The surface this binder covers is a shallow, mostly nonpolar patch: a glycine-rich strand and loop in the middle, part of a helix on one side, and a tail rich in aromatics folded over the other. A few charged side chains sit around the edge. The target is a DUF469 domain-containing protein from Betaproteobacteria, and the binder is a nanobody, a single antibody domain that makes most of its contacts through three loops, CDR1 to CDR3. Nothing here has been tested at the bench: the structures are models, and every effect is called from how a structure prediction model scores the interface.

Both chains are numbered sequentially from their first residue, so the nanobody numbers aren't from an antibody scheme.

Target: MLTSLSARKLARLNRRQRKKRHVAEFQELGFALSVSFHTPLDEAARDAYFDALIGTVEGLGLAYGGGDTGGFVTVSGRGSVSPAQRDSLLAWLRGWPAVAEARAGDWQDAWYGWN
Starting nanobody: QVQLQESGGGLVMTGGSLRLSCAVSGRTSSIWAMAWFRQAPGKEREFVSGMNWGSGRSYSADSVKDRFTISRDKTKNTVYLQMNSLKPEDTAVYYCAAFVRGSGGYKLEPANAKYWGQGTQVTVSS

The two are predicted to dock like this:
């Protein structure tokens, strides 16, 4: 897919094509998540953290892909991640004892932005 | 453990179609994405098409985006690659790969895949 759809190409798409390609008014947004820890986690601590992270992400109606220090967050269905969902996830992360820092990247395309 | 087995490759004429399958078995609960890669002789393994398992969102390389479609059958734990309008440059071994939570990064690239199939040969003749 085109991460930078030209104006000429966009102008030629009808509403159905824009919806099918998830561009223009049908774009869906997510964000990259970065996490650092005060000290490296042992296996048990990593498993506990990751289980809790996935539970929290899914409880917010979100989906997480990637590793333990960073990943990409989208809604589990259709649509864009809301600022409230992002802020809730960040607040939870920043409250987890082992987490030193959690950051959300800029909004990125949920269909094309993880490549 | 996750096991991936590709099938559906073969010889096809230019302009033809093939559908590749990737049977997924074992502990699949940690998979967050599946993707197809291909490798032609003397070249690096390259991304073809991938799908986020949780959201169903998919994406294909520019060279194939209007010709190849990734899909899945949740009931069979199977990922498909429908390949239409095949060209000789599509000739390669096609690999299915699984991306698991907690392993690697989130980009759909070879270094981040945890599990790989054995590959299936696709040959497009002129």
């Amino acid at each position: 897919m085109l991460t930078s759809l030209s104006a000429r190409k966009l102008a030629r798409l009808n509403r159905r094509q824009r919806k099918k390609r998830h561009v223009a008014e049908f774009q869906e947004l997510g964000f990259a998540l970065s996490v650092s820890f005060h000290t490296p986690l042992d296996e048990a601590a990593r498993d506990a953290y990751f289980d809790a992270l996935i539970g929290t992400v899914e409880g917010l109606g979100l989906a997480y892909g990637g590793g333990d220090t960073g990943g990409f967050v989208t809604v589990s269905g259709r649509g864009s991640v809301s600022p409230a969902q992002r802020d809730s996830l960040l607040a939870w992360l920043r409250g987890w004892p082992a987490v030193a820092e959690a950051r959300a990247g800029d909004w990125q395309d949920a269909w094309y932005g993880w490549n | 453990q996750v096991q991936l087995q590709e099938s559906g490759g073969g010889l096809v004429m230019t302009g033809g179609s093939l559908r590749l399958s990737c049977a997924v078995s074992g502990r699949t609960s940690s998979i967050w994405a599946m993707a197809w890669f291909r490798q032609a002789p003397g070249k690096e393994r390259e991304f073809v098409s991938g799908m986020n398992w949780g959201s169903g969102r998919s994406y294909s390389a520019d060279s194939v985006k209007d010709r190849f479609t990734i899909s899945r059958d949740k009931t069979k734990n199977t990922v498909y690659l429908q390949m239409n309008s095949l060209k000789p440059e599509d000739t390669a071994v096609y690999y299915c790969a699984a991306f698991v939570r907690g392993s690697g990064g989130y980009k759909l690239e070879p270094a981040n895949a945890k599990y790989w199939g054995q590959g299936t040969q696709v040959t497009v003749s002129s």

In the starting model, Trp32 in CDR1 lies against the target's Gly65, Gly66 and Trp114. In CDR2, Asn52 also rests on Trp114, the backbone of Ser55 hydrogen-bonds to Arg78, and Arg57 forms a salt bridge with Glu28 while its side chain hydrogen-bonds to the target backbone at Val75, Gly77 and Gly79. Tyr59 sits on Tyr112 and Asn115. In CDR3, Arg101 reaches the helix residues Phe50 and Ile54 and pairs with Glu58, Gly102 and Gly104 make backbone hydrogen bonds with Gly66 and Gly67, Tyr106 covers Ala32, Gly71, Phe72 and Trp114, and Lys107 reaches Gly113 and Asn115. Each round below makes two mutations in the parent, meaning the best design so far.

Round 1 is Arg57→Asn/Tyr59→Ser, both in CDR2. The substitution is predicted to reduce affinity for the target, by a large margin. In the parent, Arg57 holds Glu28 and three backbone positions and also lies on Ala110 and Trp111, while Tyr59 stacks on Tyr112 and hydrogen-bonds to Asn115. The model can't place the variant reliably, so there are no new contacts to read. A fair inference is that two short, neutral side chains can't replace a long cation and an aromatic ring. The parent stays as it was.

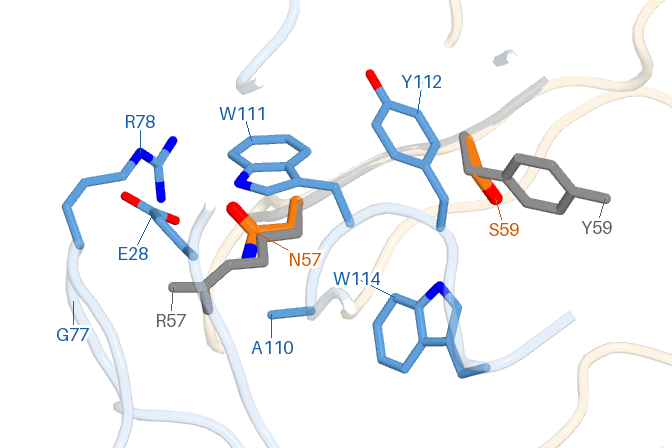
Arg57→Asn/Tyr59→Ser laid onto the earlier design's pose, with old side chains gray, new ones orange and target residues blue, including Glu28, Gly77, Arg78, Ala110, Trp111 and Tyr112. Only one of the repeated predictions is pictured each time, with dashes for its possible hydrogen bonds; the description keeps to bonds found in a majority of the models.

Round 2 is Gly104→Leu/Tyr106→Trp, in CDR3. The grip of this variant on the target is predicted to loosen. Gly104 had a backbone-to-backbone hydrogen bond with the target's Gly67, and Leu104 has no lasting contact. Trp106 still covers Gly71, Phe72 and Trp114, swapping Ala32 for Gly70. Nearby, Arg101 comes off Phe50 and Lys107 comes off Asn115. The lost backbone bond probably contributes, though the two mutations can't be separated. The parent is kept.

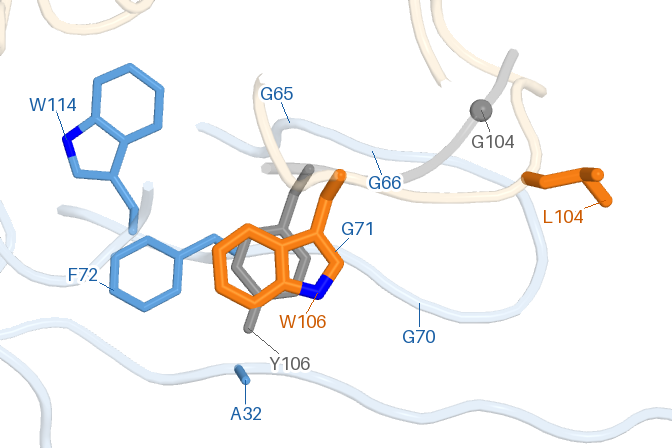
Gly104→Leu/Tyr106→Trp beside the target's Gly66, Gly70, Gly71, Phe72 and Trp114.

Round 3 is Ser58→Pro/Ser103→Leu. The likely effect is that binding gets much weaker, according to the model. Neither serine does much in the parent: Ser58, in CDR2, grazes the target's Trp111, and Ser103, in CDR3, grazes Gly66 and Gly67. The variant has no reliable pose, so the contacts can't say what fails. One possibility is that proline's stiff backbone disturbs CDR2, which also carries Arg57. The parent is unchanged.

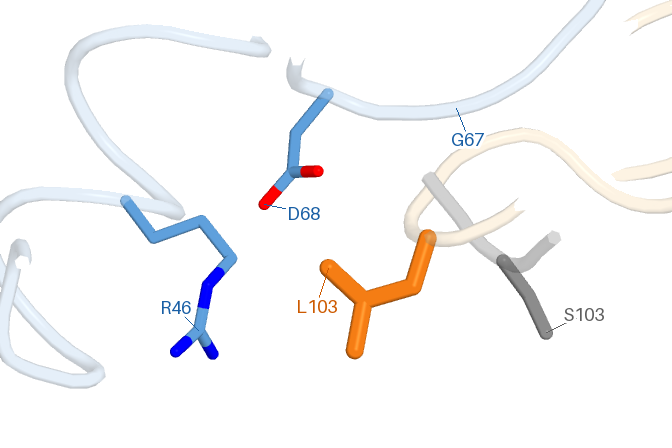
Ser103→Leu laid onto the earlier design's pose, near the target's Arg46, Gly67 and Asp68.

Round 4 is Arg101→Tyr/Gly104→Phe, in CDR3. The thing to know about this pair is that it is predicted to strengthen the interaction with the target. Arg101 gives up its salt bridge with Glu58, but Tyr101 stays on Phe50 and Ile54 and adds Tyr64. Phe104 keeps the backbone hydrogen bond with Gly67. Next door, Gly102 now makes a backbone bond with Asp68, while Tyr106 loses Ala32. An aromatic ring probably suits the nonpolar surface around Phe50 and Ile54 better than a charged chain does, but the share owed to each mutation is unknown. Both are carried forward, and this is the new parent.

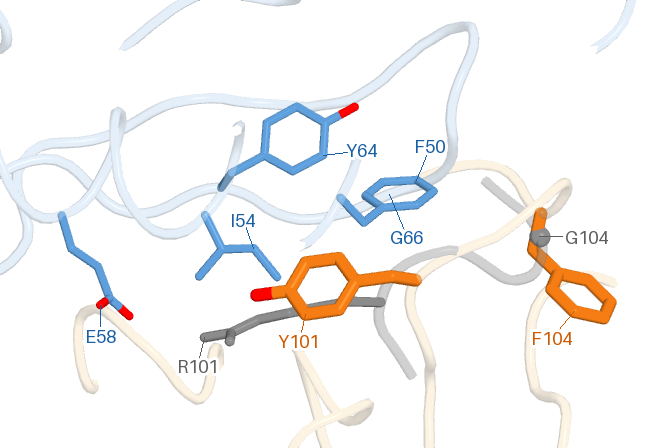
Arg101→Tyr/Gly104→Phe beside the target's Phe50, Ile54, Glu58, Tyr64 and Gly66.

Round 5 is Ser58→Trp/Tyr106→Ser. This substitution is predicted to reduce affinity for the target. Trp58 only grazes Trp111, just as the serine did, so its extra size buys no visible contact. At 106, the tyrosine that lay across Gly71, Phe72 and Trp114 becomes a serine that merely brushes the glycines and Trp114. The likely reason is lost aromatic surface at 106, with the caveat that Trp58 came along too. The parent from round 4 stands.

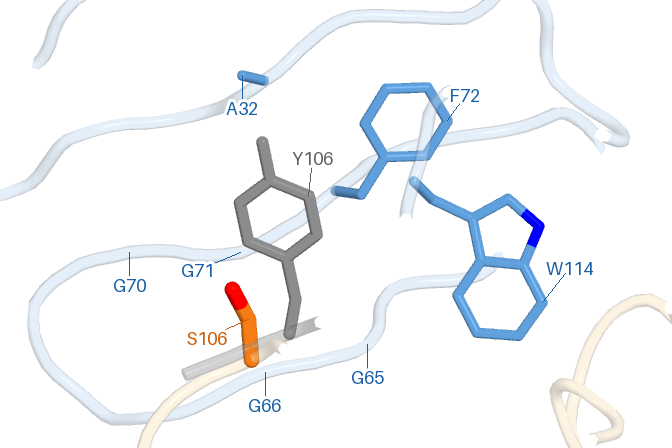
Tyr106→Ser beside the target's Ala32, Gly65, Gly66, Gly70, Gly71, Phe72 and Trp114.

Round 6 is Ser58→Thr/Tyr106→Trp. The variant's grip on the target is predicted to loosen. Thr58 grazes Trp111 as before, and Trp106 covers the same Gly71, Phe72 and Trp114 as the tyrosine. The differences are elsewhere in CDR2: Asn52 loses Trp114, Ser55 loses Ser76, and Tyr59 shifts from Asn115 to Trp111. The bulkier ring may be nudging the binder out of register, but the contacts at the mutated sites don't show it directly. The parent holds.

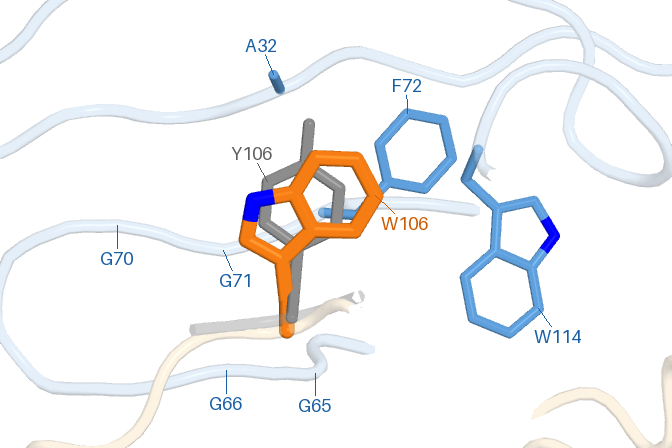
Tyr106→Trp beside the target's Ala32, Gly65, Gly66, Gly70, Gly71, Phe72 and Trp114.

Round 7 is Gly54→Asn/Ser58→Asp, in CDR2. The likely effect, on the model's reading, is that binding gets stronger. The visible changes are small. Gly54 lightly touched the target's Ala63 and Ser76, and Asn54 adds a light touch on Tyr64. Asp58 grazes Trp111 exactly as Ser58 did. These contacts don't really explain the gain, and nothing here separates the two mutations. Both are carried forward into the new parent.

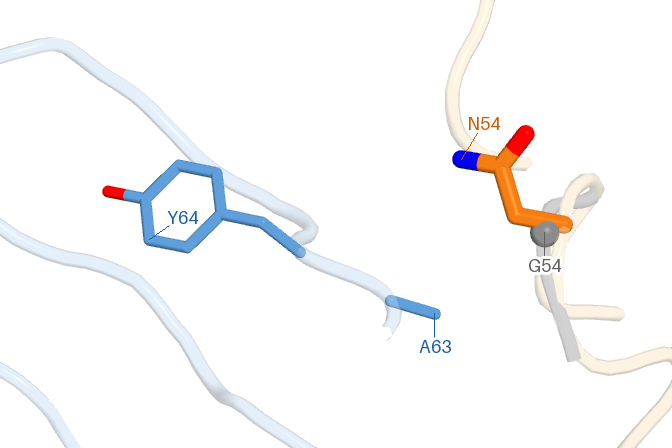
Gly54→Asn near the target's Ala63 and Tyr64.

Round 8 is Trp32→Tyr/Tyr101→Arg. The thing to know about this pair is that it is predicted to weaken the interaction with the target, and heavily. Trp32 was lying on Gly65, Gly66 and Trp114. Tyr101 was on Phe50, Ile54 and Tyr64, with its side chain hydrogen-bonded to the backbone of Tyr64. The variant has no trustworthy pose. My inference is that a smaller ring at 32 and a charge at 101 both suit these nonpolar surfaces less well. The round 7 parent stays.

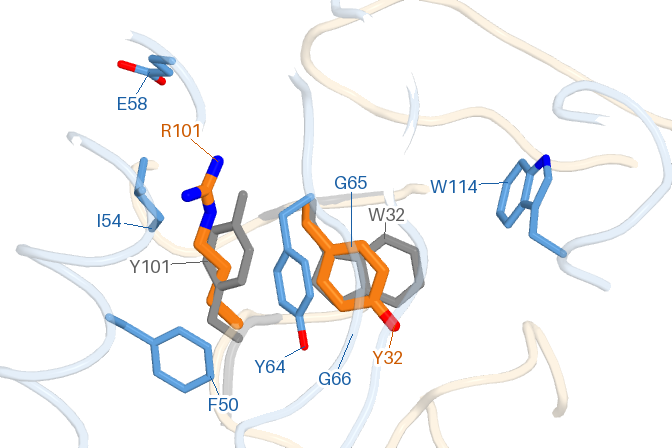
Trp32→Tyr/Tyr101→Arg laid onto the earlier design's pose, near the target's Phe50, Ile54, Glu58, Tyr64, Gly65, Gly66 and Trp114.

Round 9 is Asn52→Glu/Ser55→Ala, in CDR2. This substitution is predicted to reduce affinity for the target, by a lot. Asn52 sat on Trp114, whereas Glu52 only grazes it and Thr74. Ala55 keeps the backbone hydrogen bond to Arg78 but loses Ser76. Around them, Arg57 drops its bond to the backbone of Gly77, Tyr59 trades its bond with Asn115 for one to the backbone of Ala110, and Tyr101 loses its bond to Tyr64. A negative charge probably sits poorly against an indole, though Ala55 may share the blame. No change to the parent.

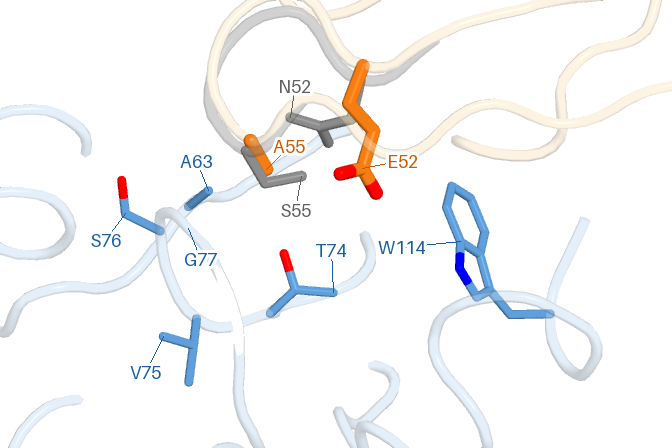
Asn52→Glu/Ser55→Ala beside the target's Ala63, Thr74, Val75, Ser76, Gly77 and Trp114.

Round 10 is Gly56→Ala/Gly102→Ser. The variant's grip is predicted to loosen badly. Gly56, in CDR2, had light touches on Arg78 and Trp111 that disappear with alanine. Gly102, in CDR3, had a backbone hydrogen bond with Asp68, and Ser102 only brushes Phe50 and Gly67. Tyr59 also loses its bond to Asn115. The plausible reading is that even a small side chain crowds one or both of these glycine positions. The parent remains.

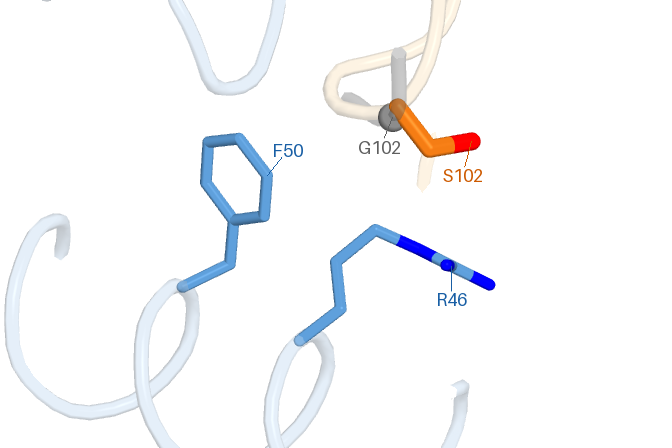
Gly102→Ser near the target's Arg46 and Phe50.

Round 11 is Gly102→Asp/Gly105→Leu, in CDR3. The likely effect is that binding gets much weaker, again as a prediction. Asp102 loses the backbone bond with Asp68 and just touches Phe50. Gly105 was grazing Gly66, and Leu105 has no lasting contact. Phe104 also loses its backbone bond with Gly67, and Tyr59 its bond to Asn115. As in round 10, a side chain at 102 coincides with loss of the Asp68 bond, which suggests there is little room for one. The parent is kept.

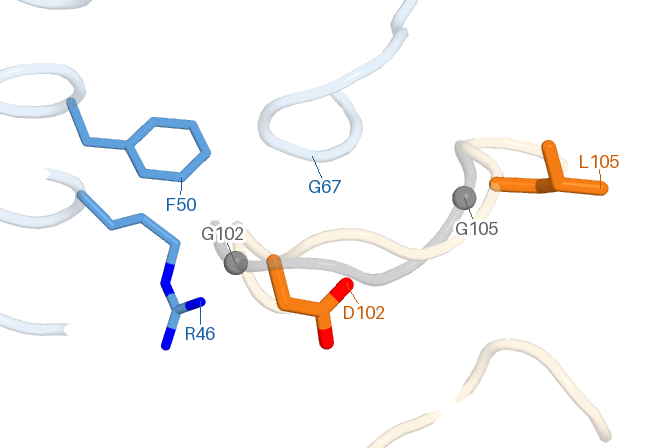
Gly102→Asp/Gly105→Leu near the target's Arg46, Phe50 and Gly67.

Round 12 is Trp32→Phe/Asn52→Leu. The thing to know about this pair is that it is predicted to weaken the interaction with the target severely. Phe32 stays on Gly65 and Gly66 but no longer reaches Trp114. Leu52 still rests on Trp114, so its contact looks intact on paper. The simplest inference is that phenylalanine is too small to cover what tryptophan covers, but Leu52 can't be cleared. The parent is unchanged.

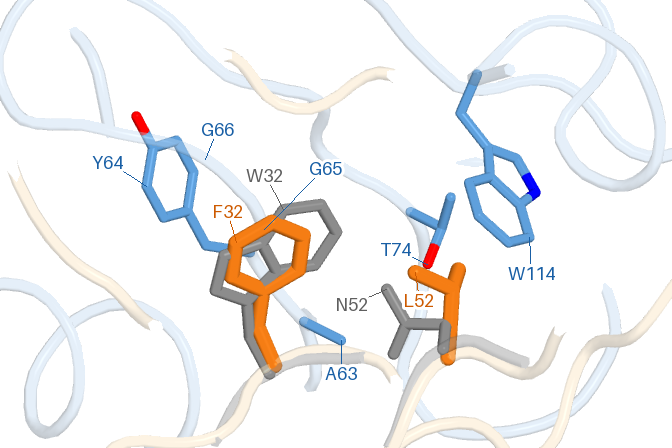
Trp32→Phe/Asn52→Leu beside the target's Ala63, Tyr64, Gly65, Gly66, Thr74 and Trp114.

Round 13 is Asn54→Ser/Tyr106→Phe. This substitution is predicted to reduce affinity for the target, by a large margin. Ser54 loses the light touch on Tyr64. Phe106 lies on Gly71, Phe72 and Trp114 just as the tyrosine did, and all it lacks is the hydroxyl. Tyr59 loses its bond to Asn115. Those are small changes for so large a predicted drop, and the contacts don't account for it. The parent stays.

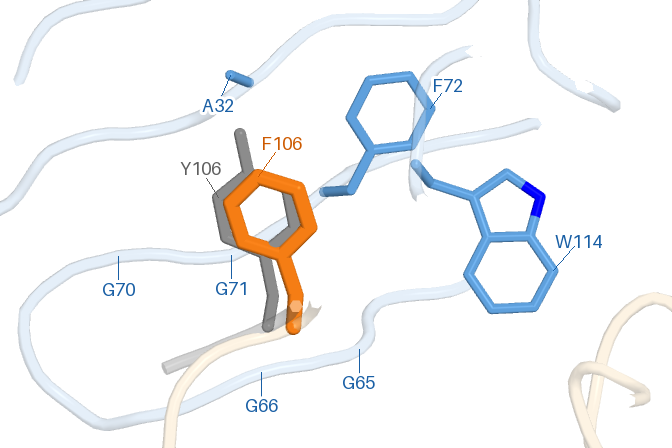
Tyr106→Phe beside the target's Ala32, Gly65, Gly66, Gly70, Gly71, Phe72 and Trp114.

Round 14 is Arg57→Lys/Tyr101→Gly. The variant's grip on the target is predicted to loosen drastically. In this parent, Arg57 pairs with Glu28, hydrogen-bonds to Thr74 and to the backbone of Val75, Gly77 and Gly79, and lies on Ala110 and Trp111, all despite sitting close to the like-charged Arg78. Tyr101 covers the helix. The model finds no dependable pose for the variant. Lysine keeps the charge but can form fewer hydrogen bonds, and glycine has no side chain at all, so either could plausibly hurt. The parent holds.

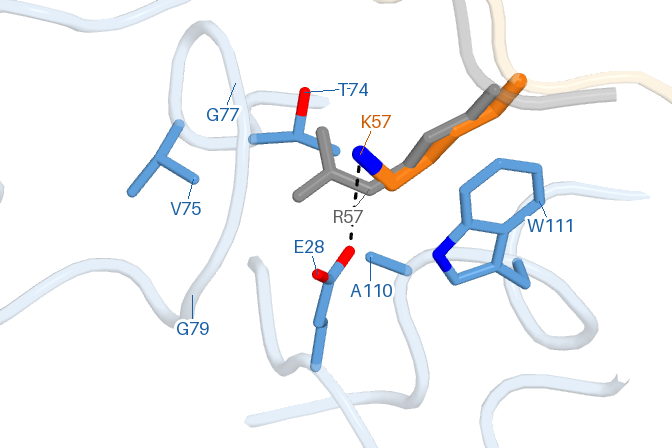
Arg57→Lys beside the target's Glu28, Thr74, Val75, Gly77, Gly79, Ala110 and Trp111.

Round 15 is Tyr59→Phe/Leu108→Trp. The likely effect is that binding gets stronger, by the model's estimate. Phe59 stays on Tyr112 and Asn115 but gives up the hydrogen bond to Asn115. In CDR3, Leu108 rested on Trp114; Trp108 covers both Trp114 and Asn115 and makes a backbone-to-backbone hydrogen bond with Trp114. Lys107 also gains a bond to the backbone of Gly113. The larger aromatic surface at 108 is the likeliest source of the gain, though the pair was never split. Both mutations go forward in the new parent.

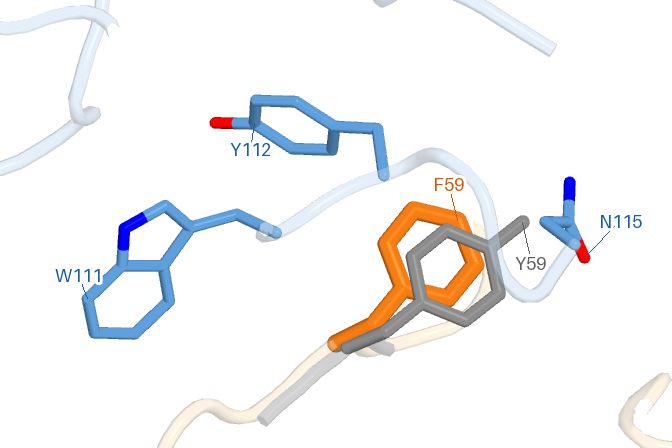
Tyr59→Phe beside the target's Trp111, Tyr112 and Asn115.

Round 16 is Gly105→Glu/Tyr106→Met, in CDR3. The thing to know about this pair is that it is predicted to weaken the interaction with the target by a wide margin. Glu105 loses the light touch on Gly66. Met106 keeps Phe72 and Trp114 but drops Gly71. The backbone bonds of Gly102 with Asp68 and Phe104 with Gly67 go as well, as does Lys107's bond to Gly113. A flexible, non-aromatic chain probably fills the site at 106 less well, with Glu105 as a possible accomplice. The round 15 parent stays.

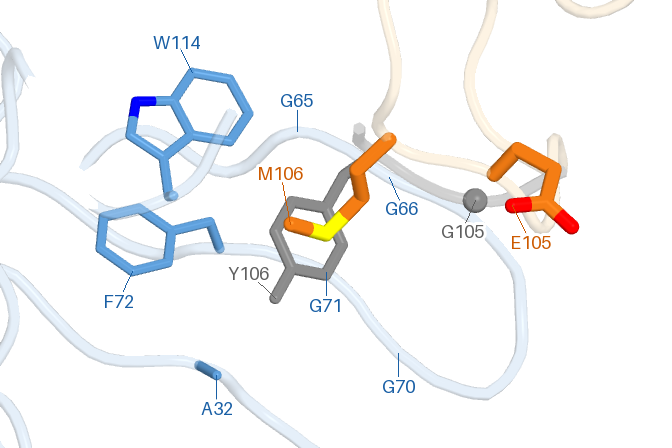
Gly105→Glu/Tyr106→Met beside the target's Ala32, Gly65, Gly66, Gly70, Gly71, Phe72 and Trp114.

Round 17 is Phe59→Tyr/Tyr106→Arg. This substitution is predicted to reduce affinity for the target, again by a lot. Tyr59 restores the earlier residue but now touches only Asn115, not Tyr112. Arg106 has no steady contact, so Gly71, Phe72 and Trp114 lose their partner. Gly102 and Lys107 lose their hydrogen bonds too. A charged chain is probably a poor swap for a ring on this nonpolar surface. The round says little about Phe59 against Tyr59, because Arg106 came with it. The parent remains.

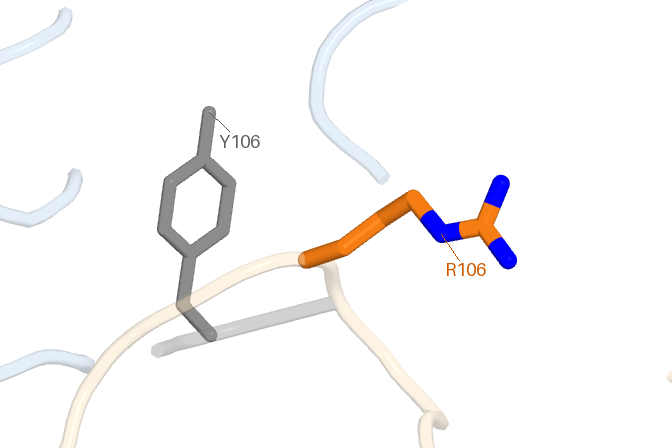
Tyr106→Arg with the old binder laid onto the new pose, where no target residue is close enough to be drawn.

Round 18 is Ser55→Pro/Tyr106→Phe. The variant's grip is predicted to loosen by a large margin. Pro55 gains contact with Ser76 but loses the backbone hydrogen bond to Arg78, which fits proline's reduced capacity for backbone hydrogen bonding. Phe106 again covers Gly71, Phe72 and Trp114. Arg57 loses its bond to the backbone of Val75, and Lys107 its bond to Gly113. The parent is not replaced.

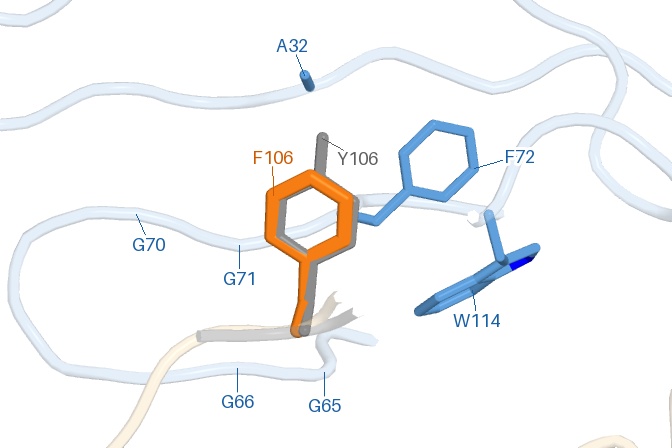
Tyr106→Phe beside the target's Ala32, Gly65, Gly66, Gly70, Gly71, Phe72 and Trp114.

That leaves the round 15 design as the overall best, predicted to bind far better than the start. It carries Arg101→Tyr, Gly104→Phe, Gly54→Asn, Ser58→Asp, Tyr59→Phe and Leu108→Trp.

Best design: QVQLQESGGGLVMTGGSLRLSCAVSGRTSSIWAMAWFRQAPGKEREFVSGMNWNSGRDFSADSVKDRFTISRDKTKNTVYLQMNSLKPEDTAVYYCAAFVYGSFGYKWEPANAKYWGQGTQVTVSS

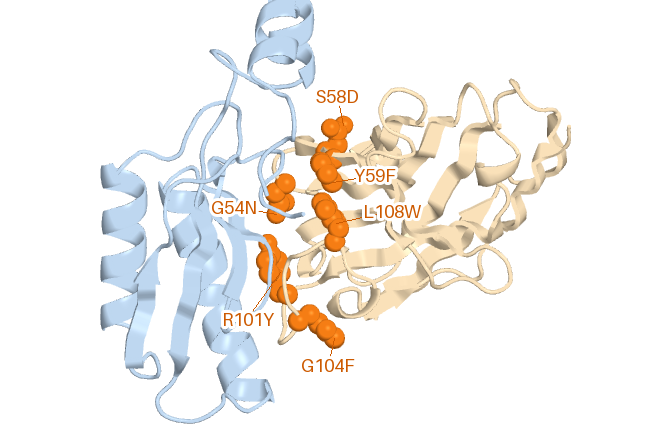
The whole final complex, with the target in pale blue, the binder in pale orange and the side chains that differ from the start as orange spheres.

So what does this target want from a binder? Every round changed two positions at once, so read these as what the predictions favor, not as proven single-residue effects. At 57 they favor arginine, which pairs with Glu28 and hydrogen-bonds along the neighboring strand and loop; the pairs containing asparagine or lysine there both do far worse. At 101 they favor tyrosine against Phe50, Ile54 and Tyr64, over arginine or glycine. At 32 they favor tryptophan on Gly65, Gly66 and Trp114, since the pairs with tyrosine or phenylalanine both fall well short.

Position 106 looks best left as tyrosine. Serine, methionine and arginine lose contact, while tryptophan and phenylalanine largely keep it and still come in losing pairs, for reasons the contacts don't show. A broad aromatic at 108 looks helpful over Trp114 and Asn115, and phenylalanine at 59 is at least compatible with that. Asparagine at 52 is the safe choice, with glutamate and leucine both in losing pairs.

Keep glycine at 102, where serine and aspartate each coincide with loss of the backbone bond to Asp68, and be wary of filling 56 or 105. At 104, phenylalanine came in a winning pair and leucine in a losing one, so size alone isn't the rule. Serine at 55 is worth keeping for its backbone bond to Arg78. Asn54 and Asp58 arrived together in a gain the contacts don't explain, so keep both but don't build a theory on them. Above all, avoid putting charge against the aromatic and glycine surface, and avoid trimming the large side chains that cover it.